# Mutating a minibinder against a DUF5659 domain-containing protein

The target is a DUF5659 domain-containing protein from Pseudomonadota.

Target sequence: MSSGQAKCDASVQDNGFETRDFYLACFLRCTGYELLDLRAEGRRKVFVFRDRPSRRDDVLSFYGDGAMVPPLAFSTTVKDMKALLHNA

Starting binder: SLSPFEEFEQMNQNSGIMMNINAVKRLFKKAAKIEKYAEKQGGKFSDAELIAMHKKAYEEVEAEMAAEAQ

The predicted pose of the binder on its target:
Amino acid sequence: MSSGQAKCDASVQDNGFETRDFYLACFLRCTGYELLDLRAEGRRKVFVFRDRPSRRDDVLSFYGDGAMVPPLAFSTTVKDMKALLHNA
Amino acid sequence: SLSPFEEFEQMNQNSGIMMNINAVKRLFKKAAKIEKYAEKQGGKFSDAELIAMHKKAYEEVEAEMAAEAQ
């Protein structure tokens, strides 16, 4: 049974959180958000994550200098996100 | 295999260190300069020497962030 079909009865607000900010996307992935899609918009990519109740606070922390990350895990996430963009 | 910078980062992470995102961005800039300089020197620096350079860069970032918080 397709799980996405049951959630898409409204078709719109189930799509999660989108961002074009590469470092924000790395931060969200590093903290455990599920990356659902990389959607192309011209020459740019849009990162689509499964949303969480904490997303607003996480985004505010990232832009407001409160976000903390483990150093290697974040560096590794940056490398992984670049690799995903190239889709080996 | 991990680069010298990544080896340094692993040592910090194994010690339980967490870094503010802006501190990490500063550290990345310093690390890129160290690695570019090391490439220009044609492998004259050992991995241990590069790790020590990254450690100094980290200490500089932490001191800068602490001073700005005061």
């Amino acid at each position: 049974m397709s799980s996405g079909q049951a959630k898409c009865d409204a078709s719109v607000q189930d799509n999660g959180f989108e961002t074009r900010d590469f470092y924000l996307a790395c931060f969200l992935r590093c903290t455990g958000y599920e990356l659902l899609d990389l959607r192309a918009e011209g020459r740019r990519k849009v990162f689509v994550f499964r949303d969480r109740p904490s997303r607003r606070d996480d985004v505010l922390s990232f832009y407001g200098d409160g976000a903390m990350v483990p150093p290697l895990a974040f560096s590794t996430t940056v490398k992984d996100m670049k690799a995903l963009l190239h889709n080996a | 295999s991990l680069s010298p910078f990544e080896e340094f980062e692993q040592m910090n992470q194994n010690s339980g260190i967490m870094m503010n995102i802006n501190a990490v961005k500063r550290l990345f800039k310093k690390a890129a300069k160290i690695e570019k300089y090391a490439e220009k020197q044609g492998g004259k620096f050992s991995d241990a020497e590069l790790i020590a350079m990254h450690k100094k860069a980290y200490e500089e970032v932490e001191a800068e962030m602490a001073a700005e918080a005061q």

Every structure and every verdict on binding here is predicted, not measured.

## Q13W and F28N

Q: Binder Gln13 packs against target Pro70 and Pro71 and hydrogen-bonds to the backbone of Leu72 and Ala73. Binder Phe28 rests on target Phe74 and Ser75. What do Q13W and F28N do?

A: The modelled interface deteriorates sharply, leaving no reliable pose. Losing the amide's hydrogen bonds, the aromatic packing or both could be responsible.

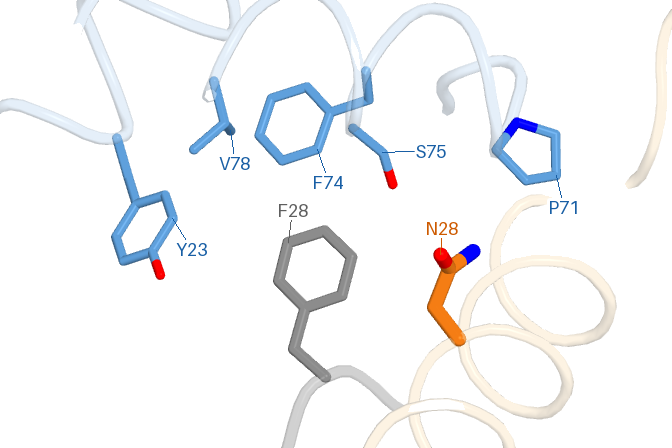
F28N overlaid on the earlier pose near target Phe74 and Ser75, with the old side chain gray, the new orange and target residues blue. Only one of the repeated predictions is pictured each time, with dashes for its possible hydrogen bonds; the text follows the consensus of the predictions, so the two can differ.

## E9Y and M18F

Q: Binder Glu9 lies against target Pro71 and Leu72 and hydrogen-bonds to Ser75, while binder Met18 covers target Met68, Val69 and Pro70. How do E9Y and M18F fare?

A: They are computed to be highly unfavorable. The binder cannot be placed with confidence, perhaps because rigid rings fit poorly where flexible chains lay.

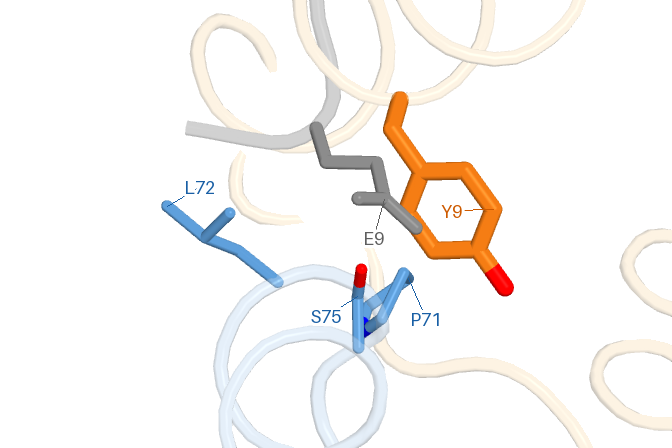
E9Y beside target Pro71, Leu72 and Ser75.

## N20S and E35D

Q: Asn20, in the binder's loop, hydrogen-bonds to the backbone of target Asp65. Glu35, in its second helix, has no steady target contact. What follows from N20S and E35D?

A: This variant is far less likely to bind, by the model, and has no dependable pose. The contacts do not explain so large an effect.

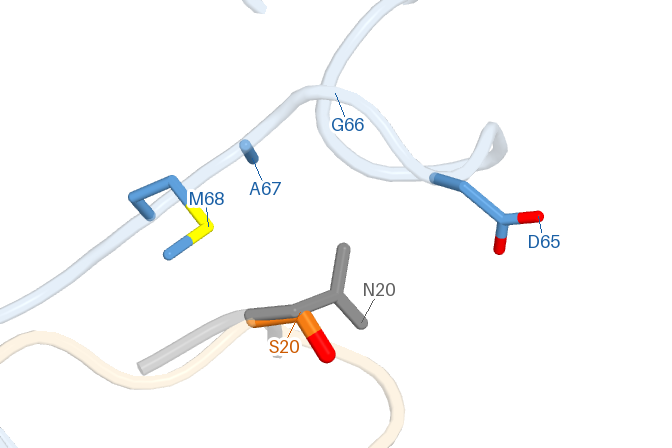
N20S beside target Asp65, Gly66, Ala67 and Met68.

## I17A and I21Y

Q: Binder Ile17 grazes target Pro70 and Pro71. Binder Ile21 nestles among target Phe27, Phe62, Ala67, Val69 and Phe74, with a backbone hydrogen bond to Ala67. What about I17A with I21Y?

A: A much weaker binder is expected, and no trustworthy pose emerges. Tyrosine may be too large and polar for this hydrophobic pocket, though its effect is not isolated.

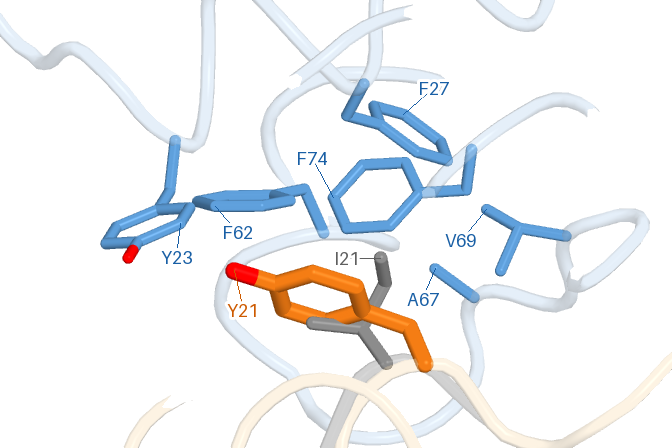
I21Y among target Phe27, Phe62, Val69 and Phe74.

## E9L and V24M

Q: Glu9, on the binder's first helix, meets target Pro71, Leu72 and Ser75. Val24, on its second, touches target Phe74. What do E9L and V24M change?

A: The modelled interface improves greatly, and this variant replaces the start as the baseline. Leu9 loses the Ser75 hydrogen bond but keeps the packing, Met24 reaches target Pro71 as well as Phe74, and binder Gln13 now packs against target Leu72. Fuller nonpolar coverage of a hydrophobic surface probably explains the pair's gain.

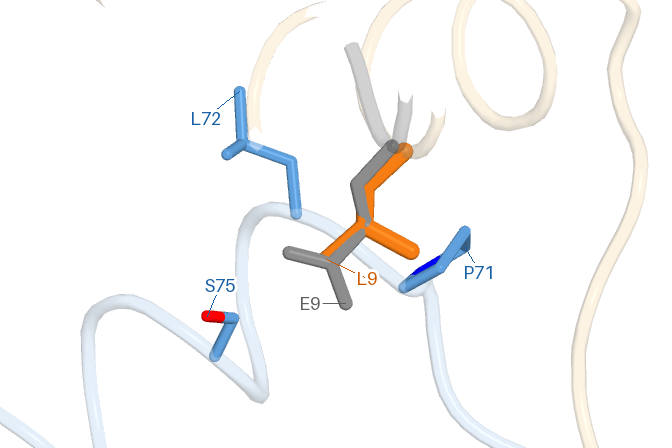
E9L beside target Pro71, Leu72 and Ser75.

## E6G and Q13M

Q: Binder Glu6 touches target Leu72 and forms a salt bridge with Lys79. Binder Gln13 hydrogen-bonds to the target backbone at Leu72 and Ala73. How do E6G and Q13M compare with the baseline?

A: They are expected to hurt badly. Gly6 only brushes Leu72, and Met13 contacts just target Pro71. Neither side chain can supply the lost polar bonds, a likely cause, and glycine may also loosen the helix.

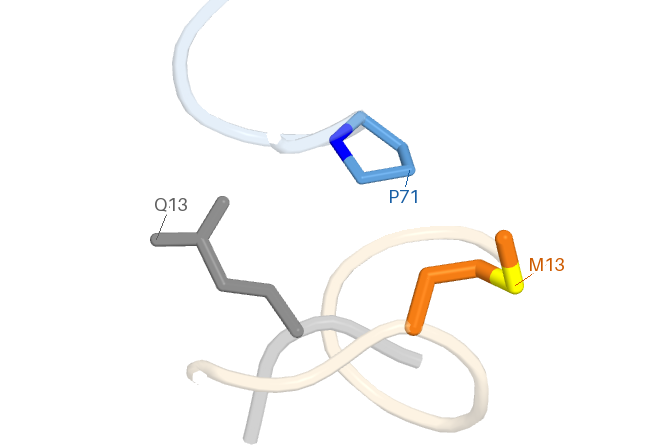
Q13M near target Pro71, with the old binder overlaid on the new pose.

## Q10V and N20L

Q: Binder Gln10 leans on target Leu72, and binder Asn20 bonds to the backbone of target Asp65. What happens with Q10V and N20L?

A: By the model, binding becomes far less likely, with no reliable pose. Valine suits helices poorly and leucine's side chain cannot hydrogen-bond, so either might contribute.

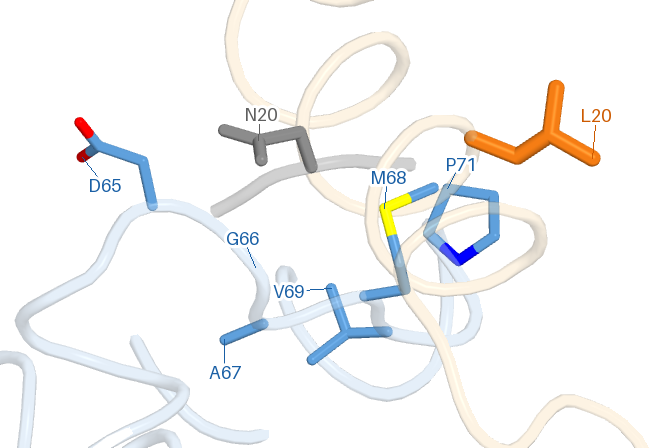
N20L overlaid on the earlier pose near target Asp65, Ala67 and Met68.

## M18R and N22R

Q: Binder Met18 spans target Met68 to Pro70, while binder Asn22 only skims target Asp65 in this baseline. What do M18R and N22R bring?

A: The modelled interface is about as good as before, so the baseline stays. Arg18 keeps the same packing partners, presumably through its long aliphatic stem. Arg22 forms a salt bridge with Asp65, yet the pair brings no clear gain.

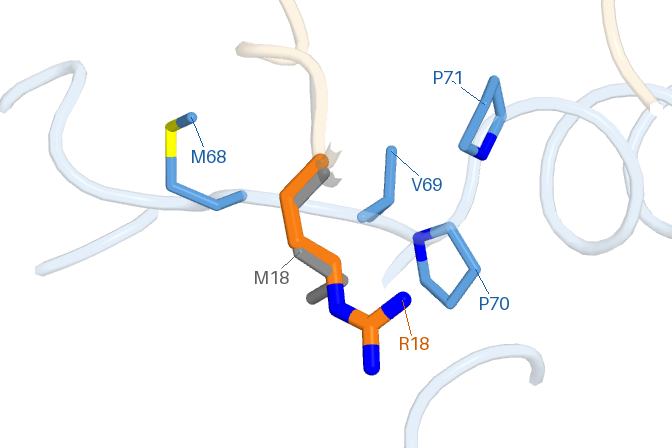
M18R beside target Met68, Val69 and Pro70.

## N20T and K25L

Q: Binder Asn20 bonds to the backbone of target Asp65, and binder Lys25 lies against target Tyr23. Where do N20T and K25L lead?

A: The pair is computed to be strongly unfavorable. Leu25 retains Tyr23, but Thr20 trades its hydrogen bond for contact with target Met68, and binder Ile21 loses its packing and backbone bond with target Ala67. The loop may be shifting, though these losses alone need not explain the drop.

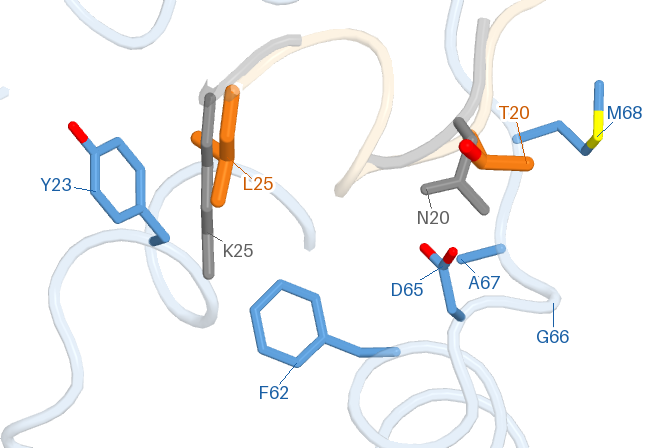
N20T and K25L with target Tyr23, Asp65 and Met68.

## N20M and F28M

Q: Binder Phe28 covers target Phe74, Ser75 and Val78 in this baseline. What if F28M accompanies N20M, which replaces the binder's amide partner for target Asp65?

A: The variant is expected to be a weaker binder. Met28 keeps those partners, Met20 moves onto target Met68, and binder Gln13 loses its bond to target Ala73. A longer side chain at position 20 may disturb how the binder sits.

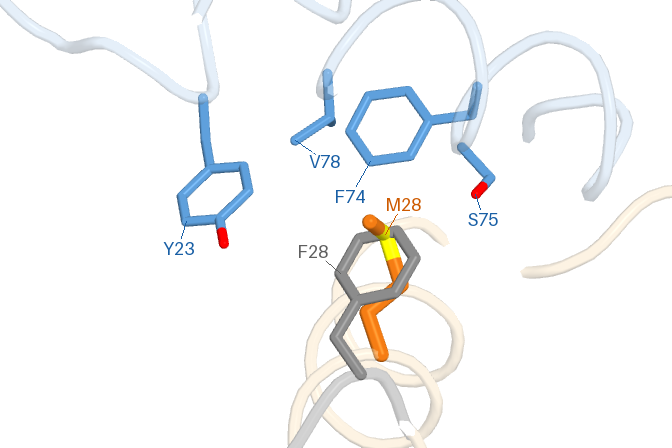
F28M beside target Phe74, Ser75 and Val78.

## L9F and M19A

Q: Binder Leu9 sits on target Pro71 and Leu72. Binder Met19 also touches Pro71 and pairs its backbone with that of target Val69. What is the effect of L9F and M19A?

A: The modelled interface deteriorates severely. Both positions keep their contacts, but binder Glu6 loses target Leu72 and Lys79, and binder Gln13 leaves target Pro70. The larger ring might displace the first helix, or alanine might leave the loop underpacked.

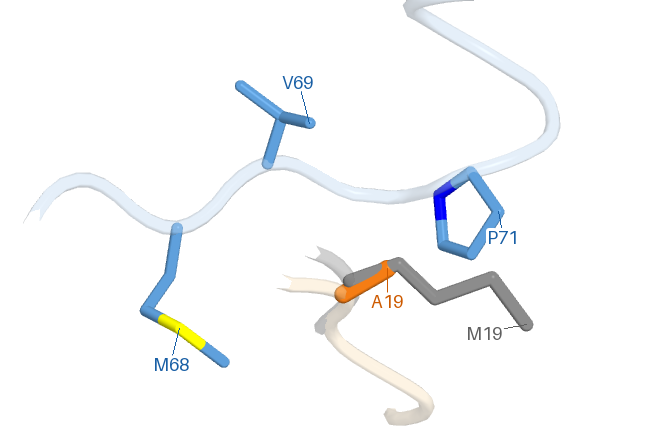
M19A beside target Met68, Val69 and Pro71.

## M18R and F28D

Q: Binder Met18 lies along target Met68 to Pro70, and binder Phe28 over target Phe74, Ser75 and Val78. How do M18R and F28D perform?

A: Together they are expected to hurt. Arg18 still touches Met68 and Pro70 and adds a bond to the Met68 backbone. Asp28 hydrogen-bonds to target Tyr23 but abandons the Phe74 patch. Since M18R is tolerated alongside N22R, uncovering that largely nonpolar patch is the likelier cause.

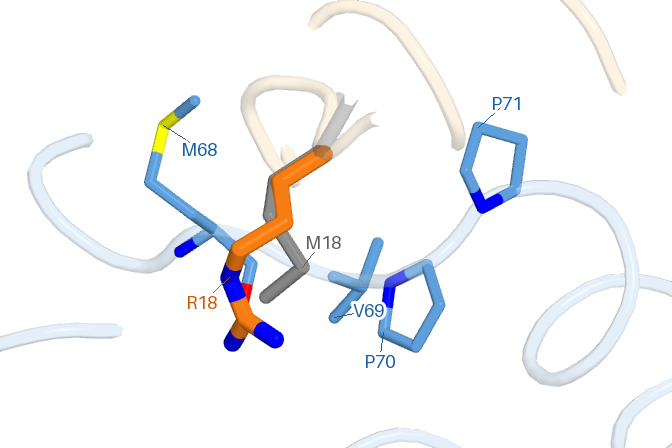
M18R with target Met68, Val69, Pro70 and Pro71.

## Q10L and M19S

Q: Binder Gln10 contacts target Leu72, and binder Met19 contacts target Pro71 and the Val69 backbone. What comes of Q10L and M19S?

A: The result is expected to be a far weaker binder. Ser19 bonds to Val69 and touches target Met68 but leaves Pro71. Leu10 hardly reaches Leu72, and binder Gln13 loses its hold on target Pro70 and Leu72. Nonpolar bulk at position 19 may help seat this region.

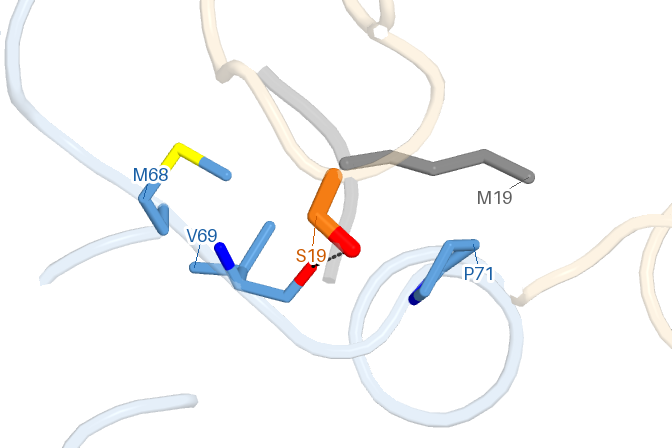
M19S beside target Met68, Val69 and Pro71.

## M18R and N20V

Q: In the binder's loop, Met18 packs along target Met68 to Pro70, and Asn20 bonds to target Asp65. What about M18R with N20V?

A: This combination is computed to be very unfavorable and yields no dependable pose. Given the earlier tolerance of Arg18, suspicion falls on valine, whose branching may strain the loop.

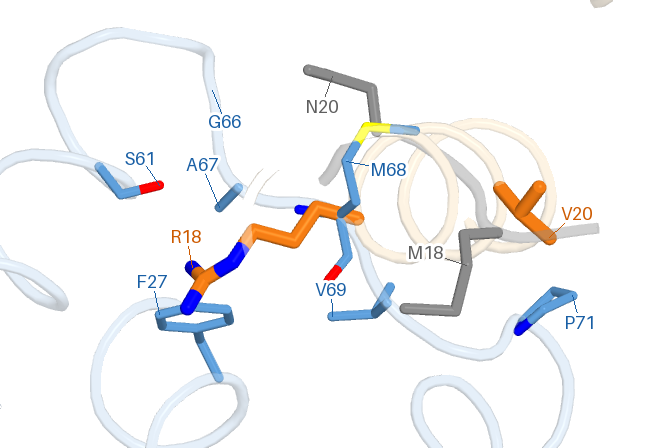
M18R and N20V overlaid on the earlier pose near target Ala67, Met68 and Val69.

## N20I and I21N

Q: Binder Asn20 bonds to target Asp65, while binder Ile21 fills the pocket lined by target Phe27, Phe62 and Phe74. What if N20I and I21N swap them?

A: Binding is much less likely, by the model, and the binder's placement is uncertain. The swap plausibly mismatches both sites, putting an amide in a greasy pocket and a branched hydrocarbon beside polar backbone.

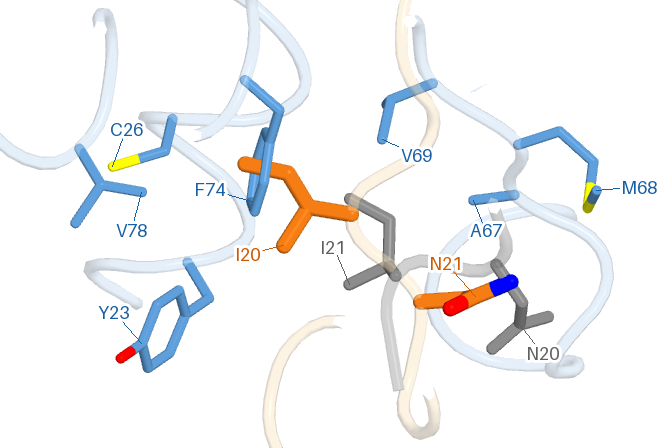
I21N and N20I overlaid on the earlier pose near target Ala67, Val69 and Phe74.

## N12L and F28M

Q: Asn12, on the binder's first helix, scarcely reaches target Pro71. Binder Phe28 covers target Phe74, Ser75 and Val78. How do N12L and F28M fare?

A: They are computed to be roughly neutral, and the baseline stands. Leu12 settles against Pro71, and Met28 keeps the ring's partners. Both mutations may matter little, or a gain and a loss may cancel.

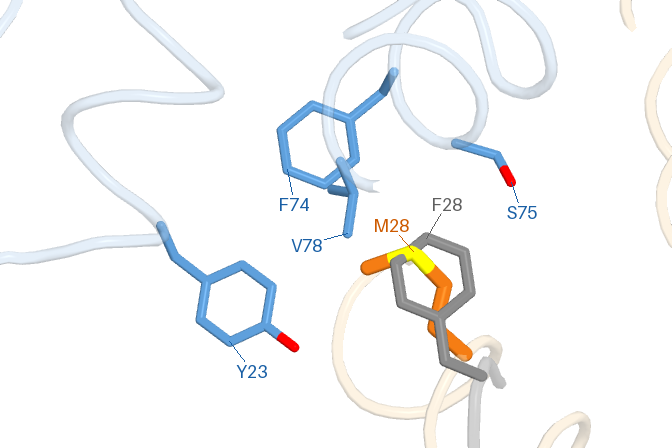
F28M with target Tyr23, Phe74, Ser75 and Val78.

## N12L and N20S

Q: Binder Asn12 grazes target Pro71, and binder Asn20 bonds to the backbone of target Asp65. What results from N12L with N20S?

A: A stronger binder is expected, and both mutations join the baseline. Leu12 packs against Pro71, while Ser20 only brushes target Asp65, Ala67 and Met68. Binder Ile21 loses Ala67, but binder Asn22 gains packing and a backbone hydrogen bond with Asp65.

Leucine probably extends the nonpolar cover, while small serine may let Asp65 approach the second helix. N20S also appears in a very unfavorable variant of the start, so its value may depend on context.

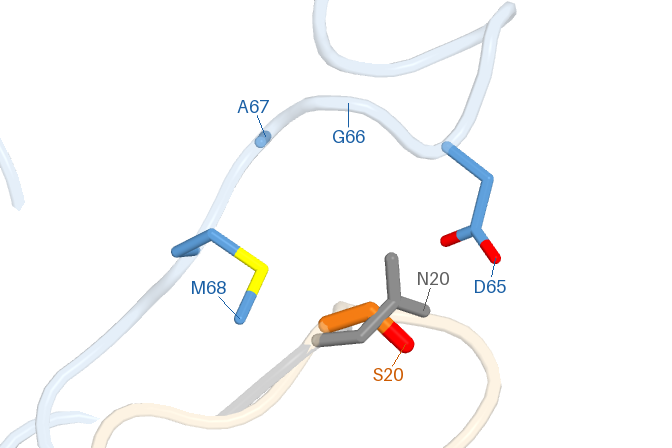
N20S with target Asp65, Gly66, Ala67 and Met68.

## I17T and M19V

Q: Binder Ile17 lightly touches target Pro71, while binder Met19 packs against it and bonds to the target's Val69 backbone. What do I17T and M19V do?

A: They are expected to make little difference and are not carried forward. Both positions keep their contacts, and binder Ile21 regains its backbone bond to target Ala67. Valine seems to offer enough nonpolar bulk at position 19.

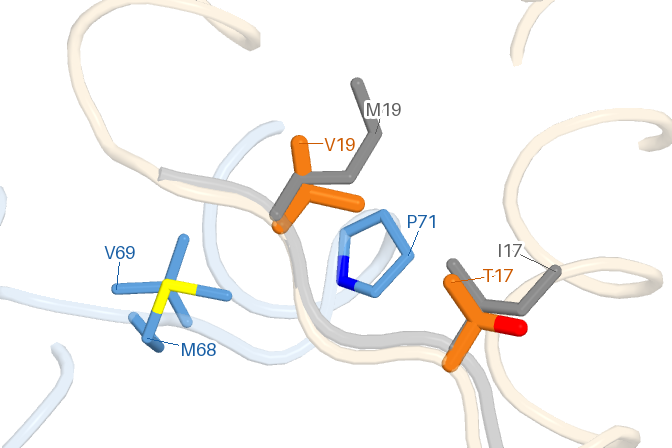
M19V and I17T near target Met68, Val69 and Pro71.

## What this target wants from a binder

The best design carries E9L, N12L, N20S and V24M. Its interface is confidently predicted, and it is expected to be a much stronger binder than the start.

Final binder: SLSPFEEFLQMLQNSGIMMSINAMKRLFKKAAKIEKYAEKQGGKFSDAELIAMHKKAYEEVEAEMAAEAQ

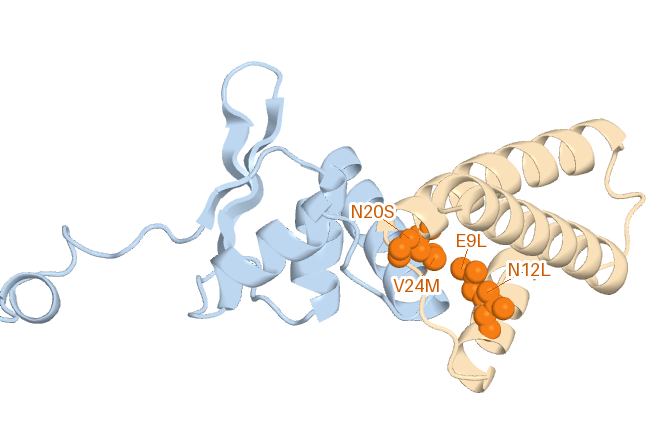
The final complex, with the target pale blue, the binder pale orange and side chains that differ from the start as orange spheres.

The predictions favor aliphatic cover over target Pro71, Leu72 and Phe74, supplied by binder Leu9, Leu12 and Met24. They also favor binder Ile21 in the aromatic pocket, methionine or valine at 19, and phenylalanine or perhaps methionine at 28. Position 18 accepts the long chain of methionine or arginine.

The favored designs keep their polar anchors: binder Gln13 to the backbone of target Leu72 and Ala73, binder Glu6 to target Lys79, and the backbone of binder residue 19 to target Val69. Near target Asp65, binder position 20 does best as asparagine or, in the final context, serine.

Because mutations come in pairs, individual blame remains an inference. Still, the predictions disfavor binders with aromatics at 9, replacements for Gln13 or Ile21, very small residues at 19, beta-branched or large nonpolar residues at 20, and short polar residues at 28.